Client: The surface my nanobody covers is a strand and a neighbouring helix of S-adenosylmethionine decarboxylase proenzyme from Candidatus Firestonebacteria.

The target is: MKTIAWHISSKLHKCDPNKLNDFCFIQGVCLESVRVARFNLVNSAAYHHRLPNGKHQGISAVFIIEESHIAIYTYPEYGFAMLDILTCGSEEAAHKCHDFIVKQLKPGSIEKDNGEISGDFIPLKGWKSC

The starting binder is: QVQLVESGGGSVQAGGSLRLSCAASGRISSLVLMAWFRQAPGKERENVAVISWIFDTTYYAESVKGRFTISRDNAKNTVYLQMNSLKPEDTAVYYCAASTRYDSIGLSEDDVDYWGQGTQVTVSS

This is the structural model for those sequences.
Amino acid sequence: MKTIAWHISSKLHKCDPNKLNDFCFIQGVCLESVRVARFNLVNSAAYHHRLPNGKHQGISAVFIIEESHIAIYTYPEYGFAMLDILTCGSEEAAHKCHDFIVKQLKPGSIEKDNGEISGDFIPLKGWKSC
Amino acid sequence: QVQLVESGGGSVQAGGSLRLSCAASGRISSLVLMAWFRQAPGKERENVAVISWIFDTTYYAESVKGRFTISRDNAKNTVYLQMNSLKPEDTAVYYCAASTRYDSIGLSEDDVDYWGQGTQVTVSS
Repeated sequence: MKTIAWHISSKLHKCDPNKLNDFCFIQGVCLESVRVARFNLVNSAAYHHRLPNGKHQGISAVFIIEESHIAIYTYPEYGFAMLDILTCGSEEAAHKCHDFIVKQLKPGSIEKDNGEISGDFIPLKGWKSC
Repeated sequence: QVQLVESGGGSVQAGGSLRLSCAASGRISSLVLMAWFRQAPGKERENVAVISWIFDTTYYAESVKGRFTISRDNAKNTVYLQMNSLKPEDTAVYYCAASTRYDSIGLSEDDVDYWGQGTQVTVSS
């Protein structure tokens, strides 16, 4: 039995809508979380959604790290955000990354769902274990 | 996934003090809070105190405010309940609890993900 990845999925309620809709703030918090957790950023993409009237509302951002990814989706209209972190690295680092983002967003409540990818993982011939 | 083990219960005279400990093991990084509940004979189990290290907050039931203090030792993954000025009404089985859910209004029994086995506290007149 071997654990090869850790997954954290959180629902953040009662957040400040202005912070959730602040494009620079959301990207900055997520980038800083990479540094705090000592992950290595590889690439990222972020999008500030638009309503039919042209106003920006809601942010989608994904940060590819060597250890997998961090993703965040904000719904300022509900004071709500979804946070998703997958890592093949340290479980402790994943939680540190997650908890840092949550502390910065200061939600009134959260639902943190934790999982692991485990099994009898034996590397195929000619391939190395991670 | 998470195991909680209480200790420190016992008998004490009214006005005395006790310190309960709850050691957590397993996937403890997944937790967002730990808490103490108690159940007196013939009564519903009630939340006594909550500590959340993510939000740096504590919560206390009105019946224990000023007398009980919840604290955490991060290095030992242990939460404490310091109980001072104990009253006969504090007699109960005390349970350690942990959750992956947090709400600033307090913690209901239904939100608890993990329970300890309980430790008896008896306060005599």

Consultant: All structures and binding outcomes here are computed, and none is measured. Numbering runs sequentially along each chain, without an antibody scheme. Each trial builds on the current lead and is compared with it.

Client: Would the first trial, F55Q/S104N, lose grip on the target?

Consultant: No, its predicted grip tightens, making it the current lead. In CDR2, Q55 trades packing against target V102, P107 and I110 for a hydrogen bond to P107's backbone. In CDR3, N104 keeps a backbone bond with target G108 and adds a hydrogen bond to target K14. Both amides seem to suit these polar partners, but neither is tested alone.

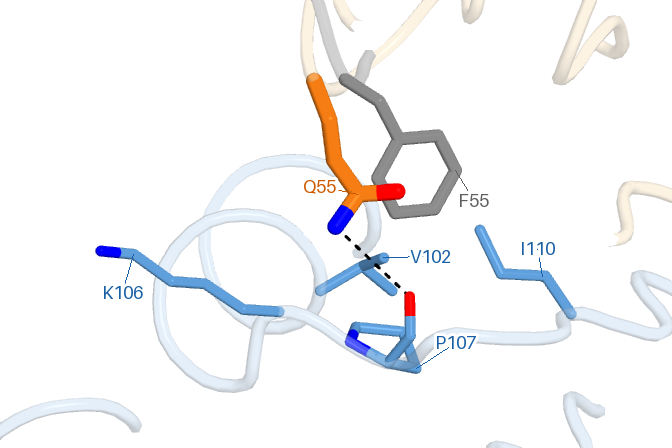
F55Q beside target V102, P107 and I110, with the old side chain gray, the new one orange and target residues blue. Dashes in these pictures mark polar contacts in a single prediction; the discussion ignores those that don't recur across predictions.

Client: Which direction does binding move with D111A?

Consultant: Nowhere; the prediction stays flat and the lead stands. Neither side chain at this CDR3 position makes lasting contact with the target.

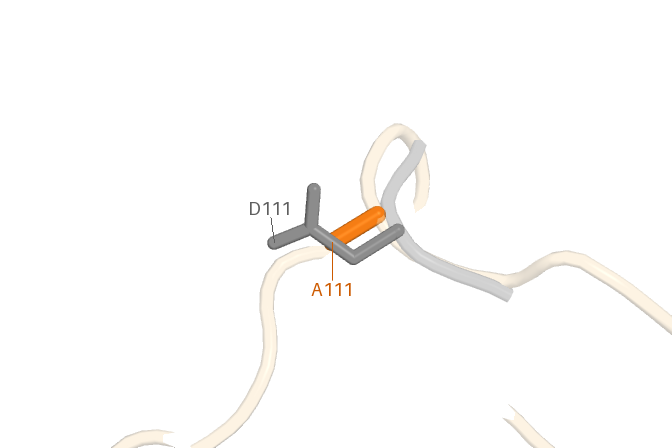
D111A, with no target residue near enough to draw.

Client: Does T100H/Y102E/I105A compromise recognition?

Consultant: No, predicted recognition improves, and all three carry forward. Binder H100 and E102 preserve CDR3's backbone pairing with target K112 and I110, and the histidine adds a hydrogen bond to target N114. Binder position 105 has no steady contact either way. The new bond may help, but the credit cannot be divided.

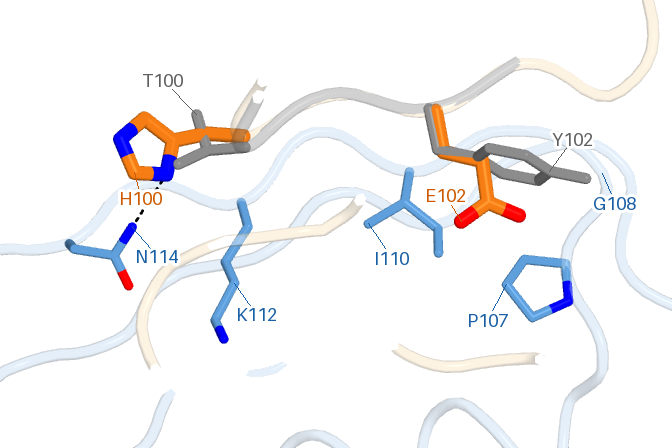
Y102E and T100H beside target I110, K112 and N114.

Client: Is S29M/I54L a stronger binder than the current lead?

Consultant: No, it is predicted to be weaker. In CDR1, methionine rests against target E91 and H95 but loses serine's hydrogen bond to target E92. Binder L54 touches target D99 and V102 as isoleucine does, while binder N104 loses its bond to target K14. Either replacement could be responsible.

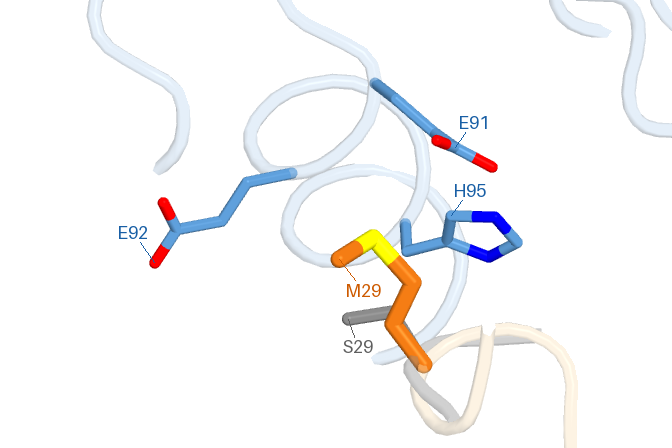
S29M beside target E91, E92 and H95.

Client: True or false: V32I changes binding very little.

Consultant: False; modelled binding deteriorates. This CDR1 residue still sits against target I110 and K112, but binder S29, E102 and N104 each lose a hydrogen bond. The extra methyl group may nudge the loops out of a snug fit.

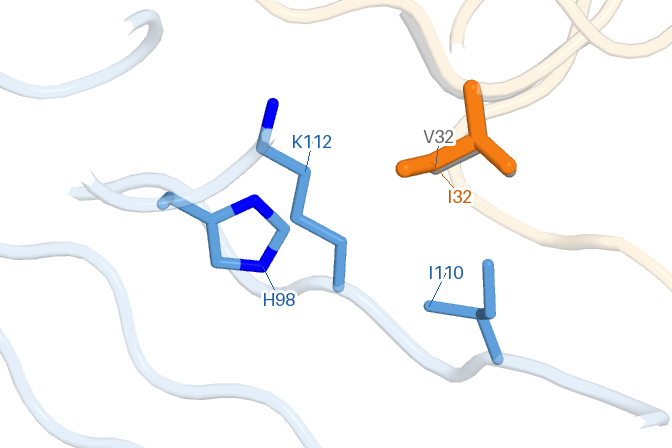
V32I beside target H98, I110 and K112.

Client: Would R27I/E102Y/N104Y lose grip?

Consultant: Yes, its grip is expected to loosen. Isoleucine cannot keep binder R27's salt bridge to target E91, and the two CDR3 positions lose their backbone pairing with target I110 and G108. Binder Y102 supports that pairing in earlier designs, so tyrosine there is unlikely to be the whole explanation.

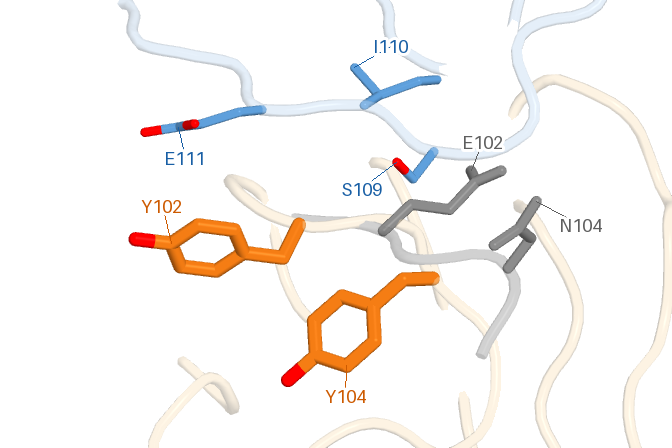
E102Y and N104Y beside target S109, I110 and E111, with the old binder laid onto the new pose.

Client: Which way does binding move with S29G?

Consultant: It stays level in the prediction, so the lead keeps serine. Glycine gives up the bond to target E92 and the packing against target H95, yet retains backbone bonds to target H95 and K112. The backbone may matter most here.

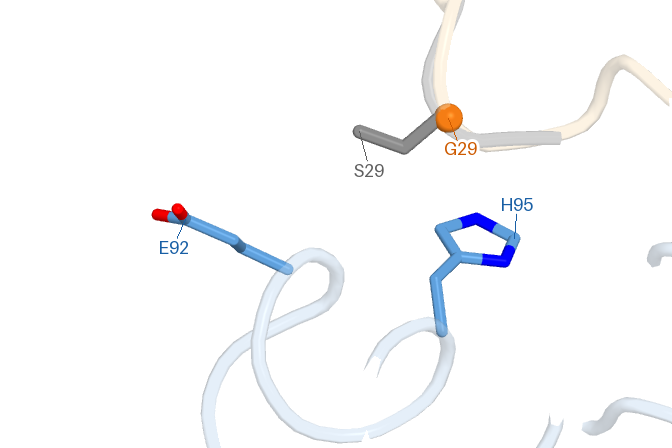
S29G beside target E92 and H95.

Client: Does R101S compromise recognition?

Consultant: Yes, predicted recognition is severely compromised. In CDR3, R101 lies against target E111 and forms a salt bridge with it; with serine, the binder cannot be placed reliably. This single replacement suggests that arginine's reach, charge or both are important.

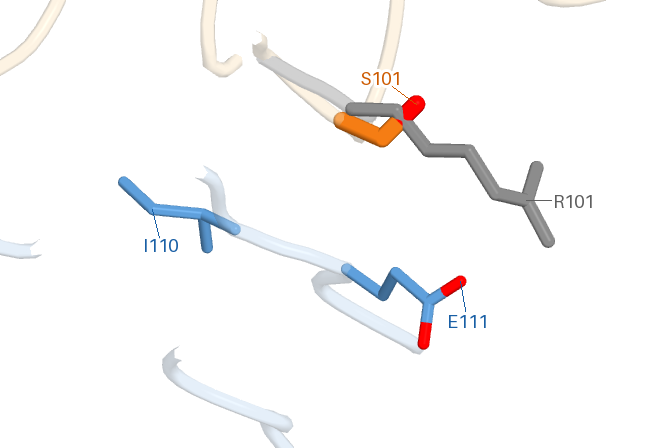
R101S beside target I110 and E111.

Client: Is H100R stronger than the current lead?

Consultant: No, it is computed to be weaker. Arginine keeps the backbone pairing with target K112 and gains a salt bridge to target D113. However, target N114 loses both the histidine's hydrogen bond and its contact with binder S30, which may outweigh the new charge pair.

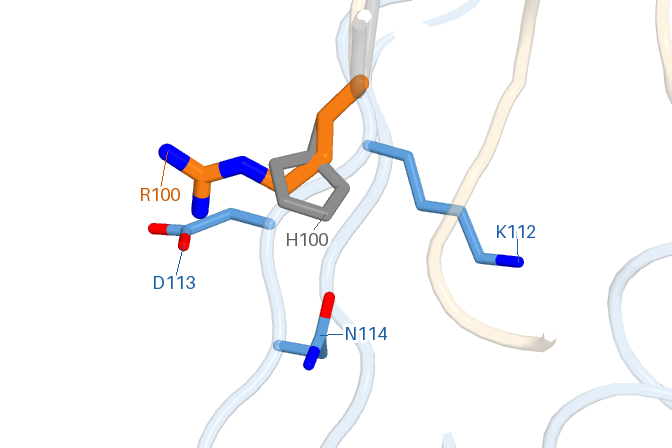
H100R beside target K112, D113 and N114.

Client: True or false: S30Q/L31Y makes little difference.

Consultant: False; predicted binding deteriorates sharply. In the lead's CDR1, S30 rests against target N114 and bonds to it through the backbone, while L31 only grazes target K112. Larger side chains may crowd this spot, but the variant's placement is too uncertain to tell.

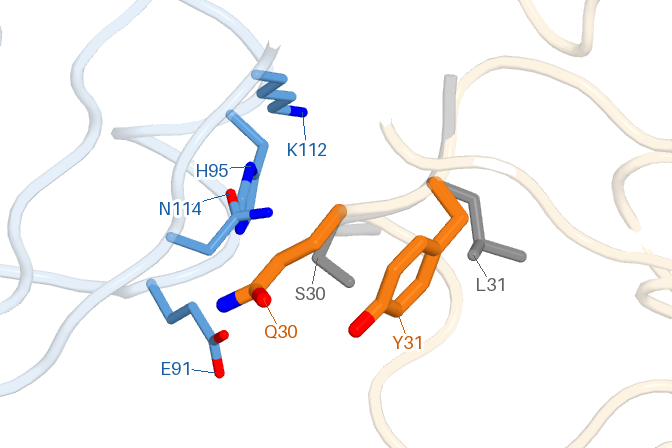
S30Q/L31Y beside target H95, K112 and N114, with the variant laid onto the earlier pose.

Client: If W53R were made, would it lose grip?

Consultant: No, its modelled grip tightens, and it becomes the current lead. Neither residue at this CDR2 position holds a steady target contact in this comparison. Nearby binder Q55 gains packing against target V102, but the contacts leave the improvement largely unexplained.

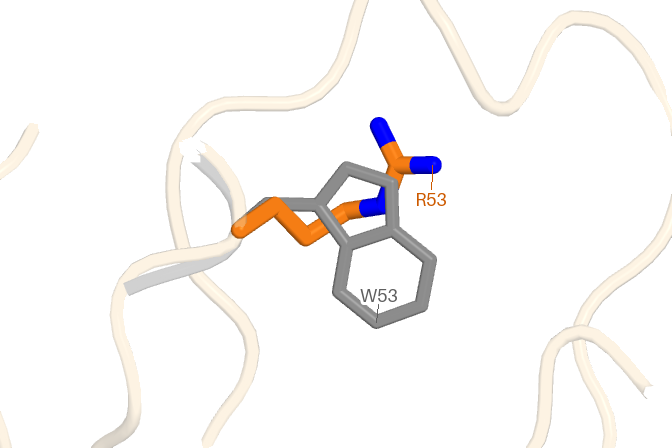
W53R, with no target residue within drawing range.

Client: Which direction does binding move with V32I on this lead?

Consultant: Downward again in the prediction. Contact with target I110 and K112 persists, and binder E102 once more loses its backbone bond to target S109. The repeat supports the idea of limited room.

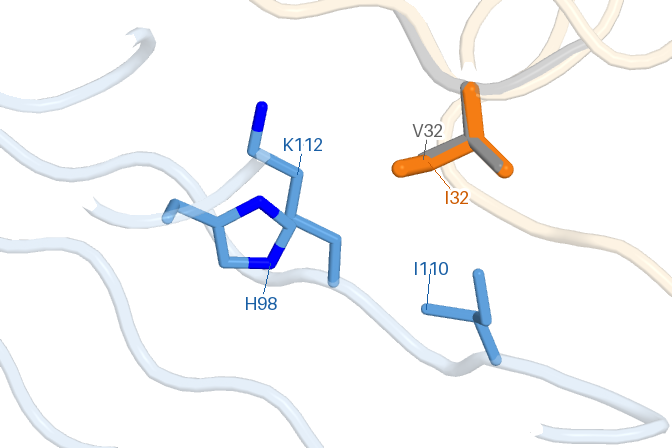
V32I near target H98, I110 and K112.

Client: Does V32T/I54K/R101T compromise recognition?

Consultant: Yes, computed recognition suffers greatly, and no dependable pose emerges. Polar side chains replace the hydrophobic ones facing target I110 and V102, and the arginine against target E111 disappears. Given R101S, that last loss might suffice, so the other two cannot be judged separately.

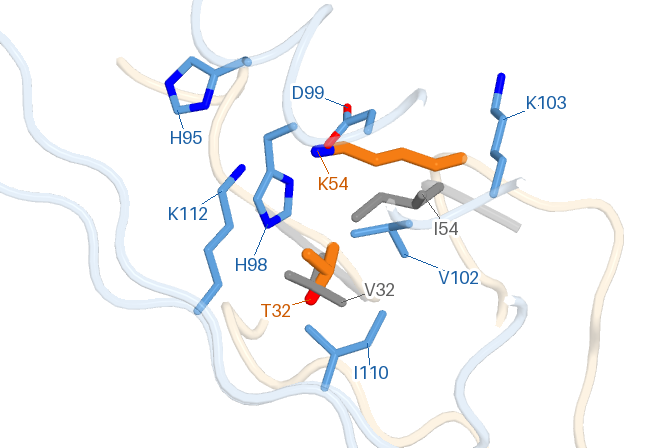
I54K and V32T beside target D99, V102, I110 and K112, with the variant laid onto the earlier pose.

Client: Is L33A a stronger binder than the current lead?

Consultant: Yes, it is predicted to be stronger, and it carries forward. Neither leucine nor alanine at this CDR1 position steadily touches the target, but binder D103 gains a hydrogen bond and packing with target S109. The smaller residue may help indirectly by letting CDR3 settle.

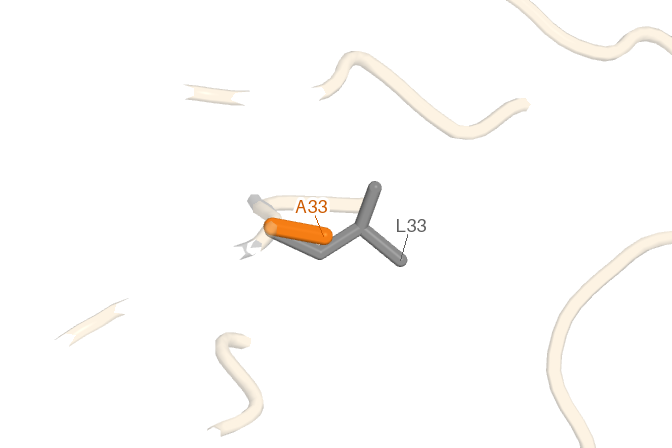
L33A, with no target residue close enough to show.

Client: True or false: S29E/L31M/D103F changes binding very little.

Consultant: False; modelled binding falls steeply. Phenylalanine forfeits binder D103's salt bridge to target K14 and hydrogen bond to target S109. Binder position 29 loses its bond to target E92, and position 31 its faint contact with target K112. The lost charge pair is a plausible cause, though this trial does not isolate it.

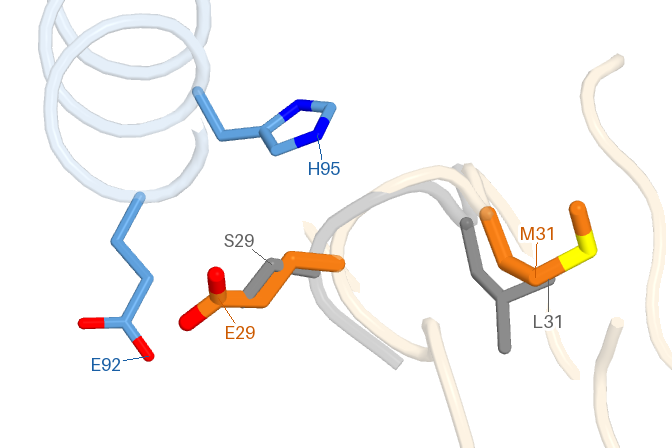
S29E and L31M with target E92 and H95.

Client: Would V32F/I54G/R101Y lose grip?

Consultant: Yes, its predicted grip loosens greatly, leaving no trustworthy pose. Phenylalanine adds bulk where even isoleucine fares poorly, glycine removes the side chain facing target D99 and V102, and tyrosine lacks the charge to pair with target E111. Any of these could contribute.

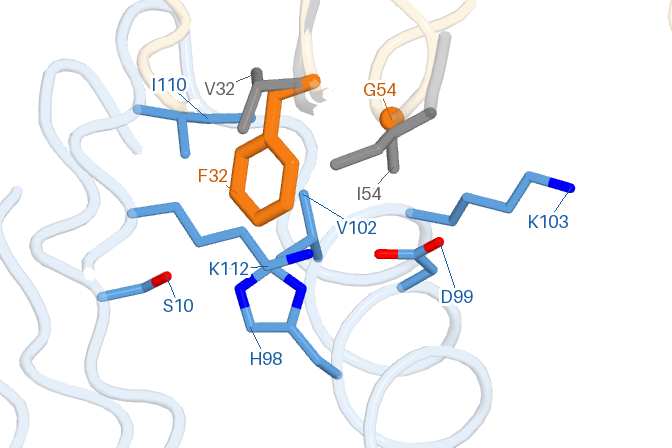
V32F and I54G beside target D99, V102, I110 and K112, with the variant laid onto the earlier pose.

Client: Which way does binding move with D103W?

Consultant: Far downward in the prediction. Tryptophan lies against target S109 and E111, but aspartate's bonds to target K14 and S109 vanish, and binder R101, E102 and N104 each lose a polar contact. Aromatic bulk seems a poor substitute for a small acid in this network.

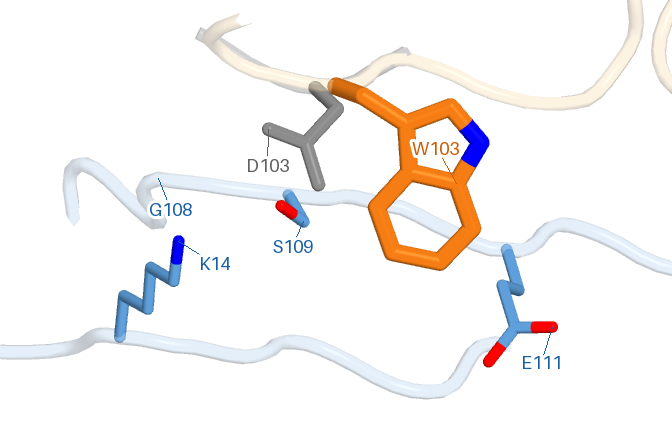
D103W beside target K14, S109 and E111.

Client: Does S29E alone compromise recognition?

Consultant: No, predicted recognition is essentially unaffected, and the lead stands. Glutamate replaces the hydrogen bond to target E92 with a nearby like charge, yet the backbone bonds to target H95 and K112 survive. Together with D103W, this points toward D103F as the main liability in S29E/L31M/D103F, although L31M is never tested alone.

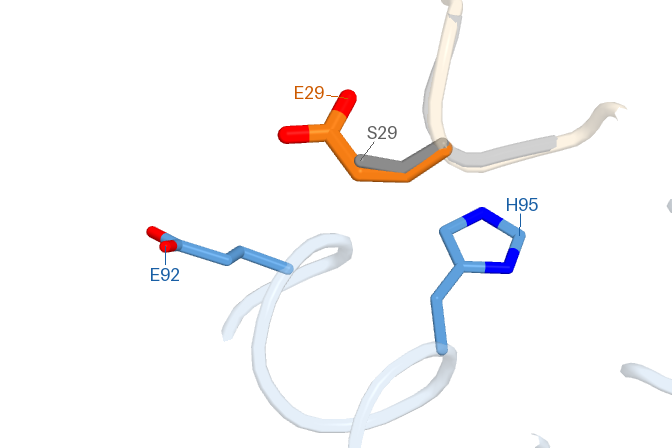
S29E beside target E92 and H95.

Client: Which design comes out best overall?

Consultant: The one carrying L33A/W53R/F55Q/T100H/Y102E/S104N/I105A, predicted to bind far better than the start, with a confidently modelled interface. In this final structure, binder R53 forms a salt bridge with target D99, although it also approaches the like charge of target K112.

Its sequence is: QVQLVESGGGSVQAGGSLRLSCAASGRISSLVAMAWFRQAPGKERENVAVISRIQDTTYYAESVKGRFTISRDNAKNTVYLQMNSLKPEDTAVYYCAASHREDNAGLSEDDVDYWGQGTQVTVSS

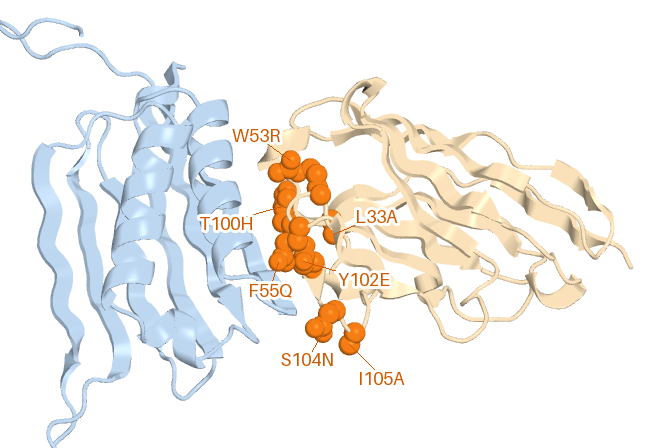
The whole final complex, with the target pale blue, the binder pale orange and side chains that differ from the start as orange spheres.

Client: What does this target want from a binder?

Consultant: The predictions favor a CDR3 whose backbone at positions 100, 102 and 104 pairs with target K112, I110 and G108; histidine, glutamate and asparagine serve there in the best design. Between them, complementary charges appear crucial: binder R101 for target E111, and binder D103 for target K14.

Around that core, they favor compact valine at binder position 32, alanine at 33 and arginine at 53. Binder R27 against target E91 and hydrophobic binder I54 against the helix look worth keeping, though neither is tested alone. Binder position 29 tolerates glycine or glutamate, probably because it bonds through its backbone.

On the binder, the predictions argue against removing R101, placing aromatics at 103, enlarging 32, putting arginine at 100, or enlarging 30 and 31 together.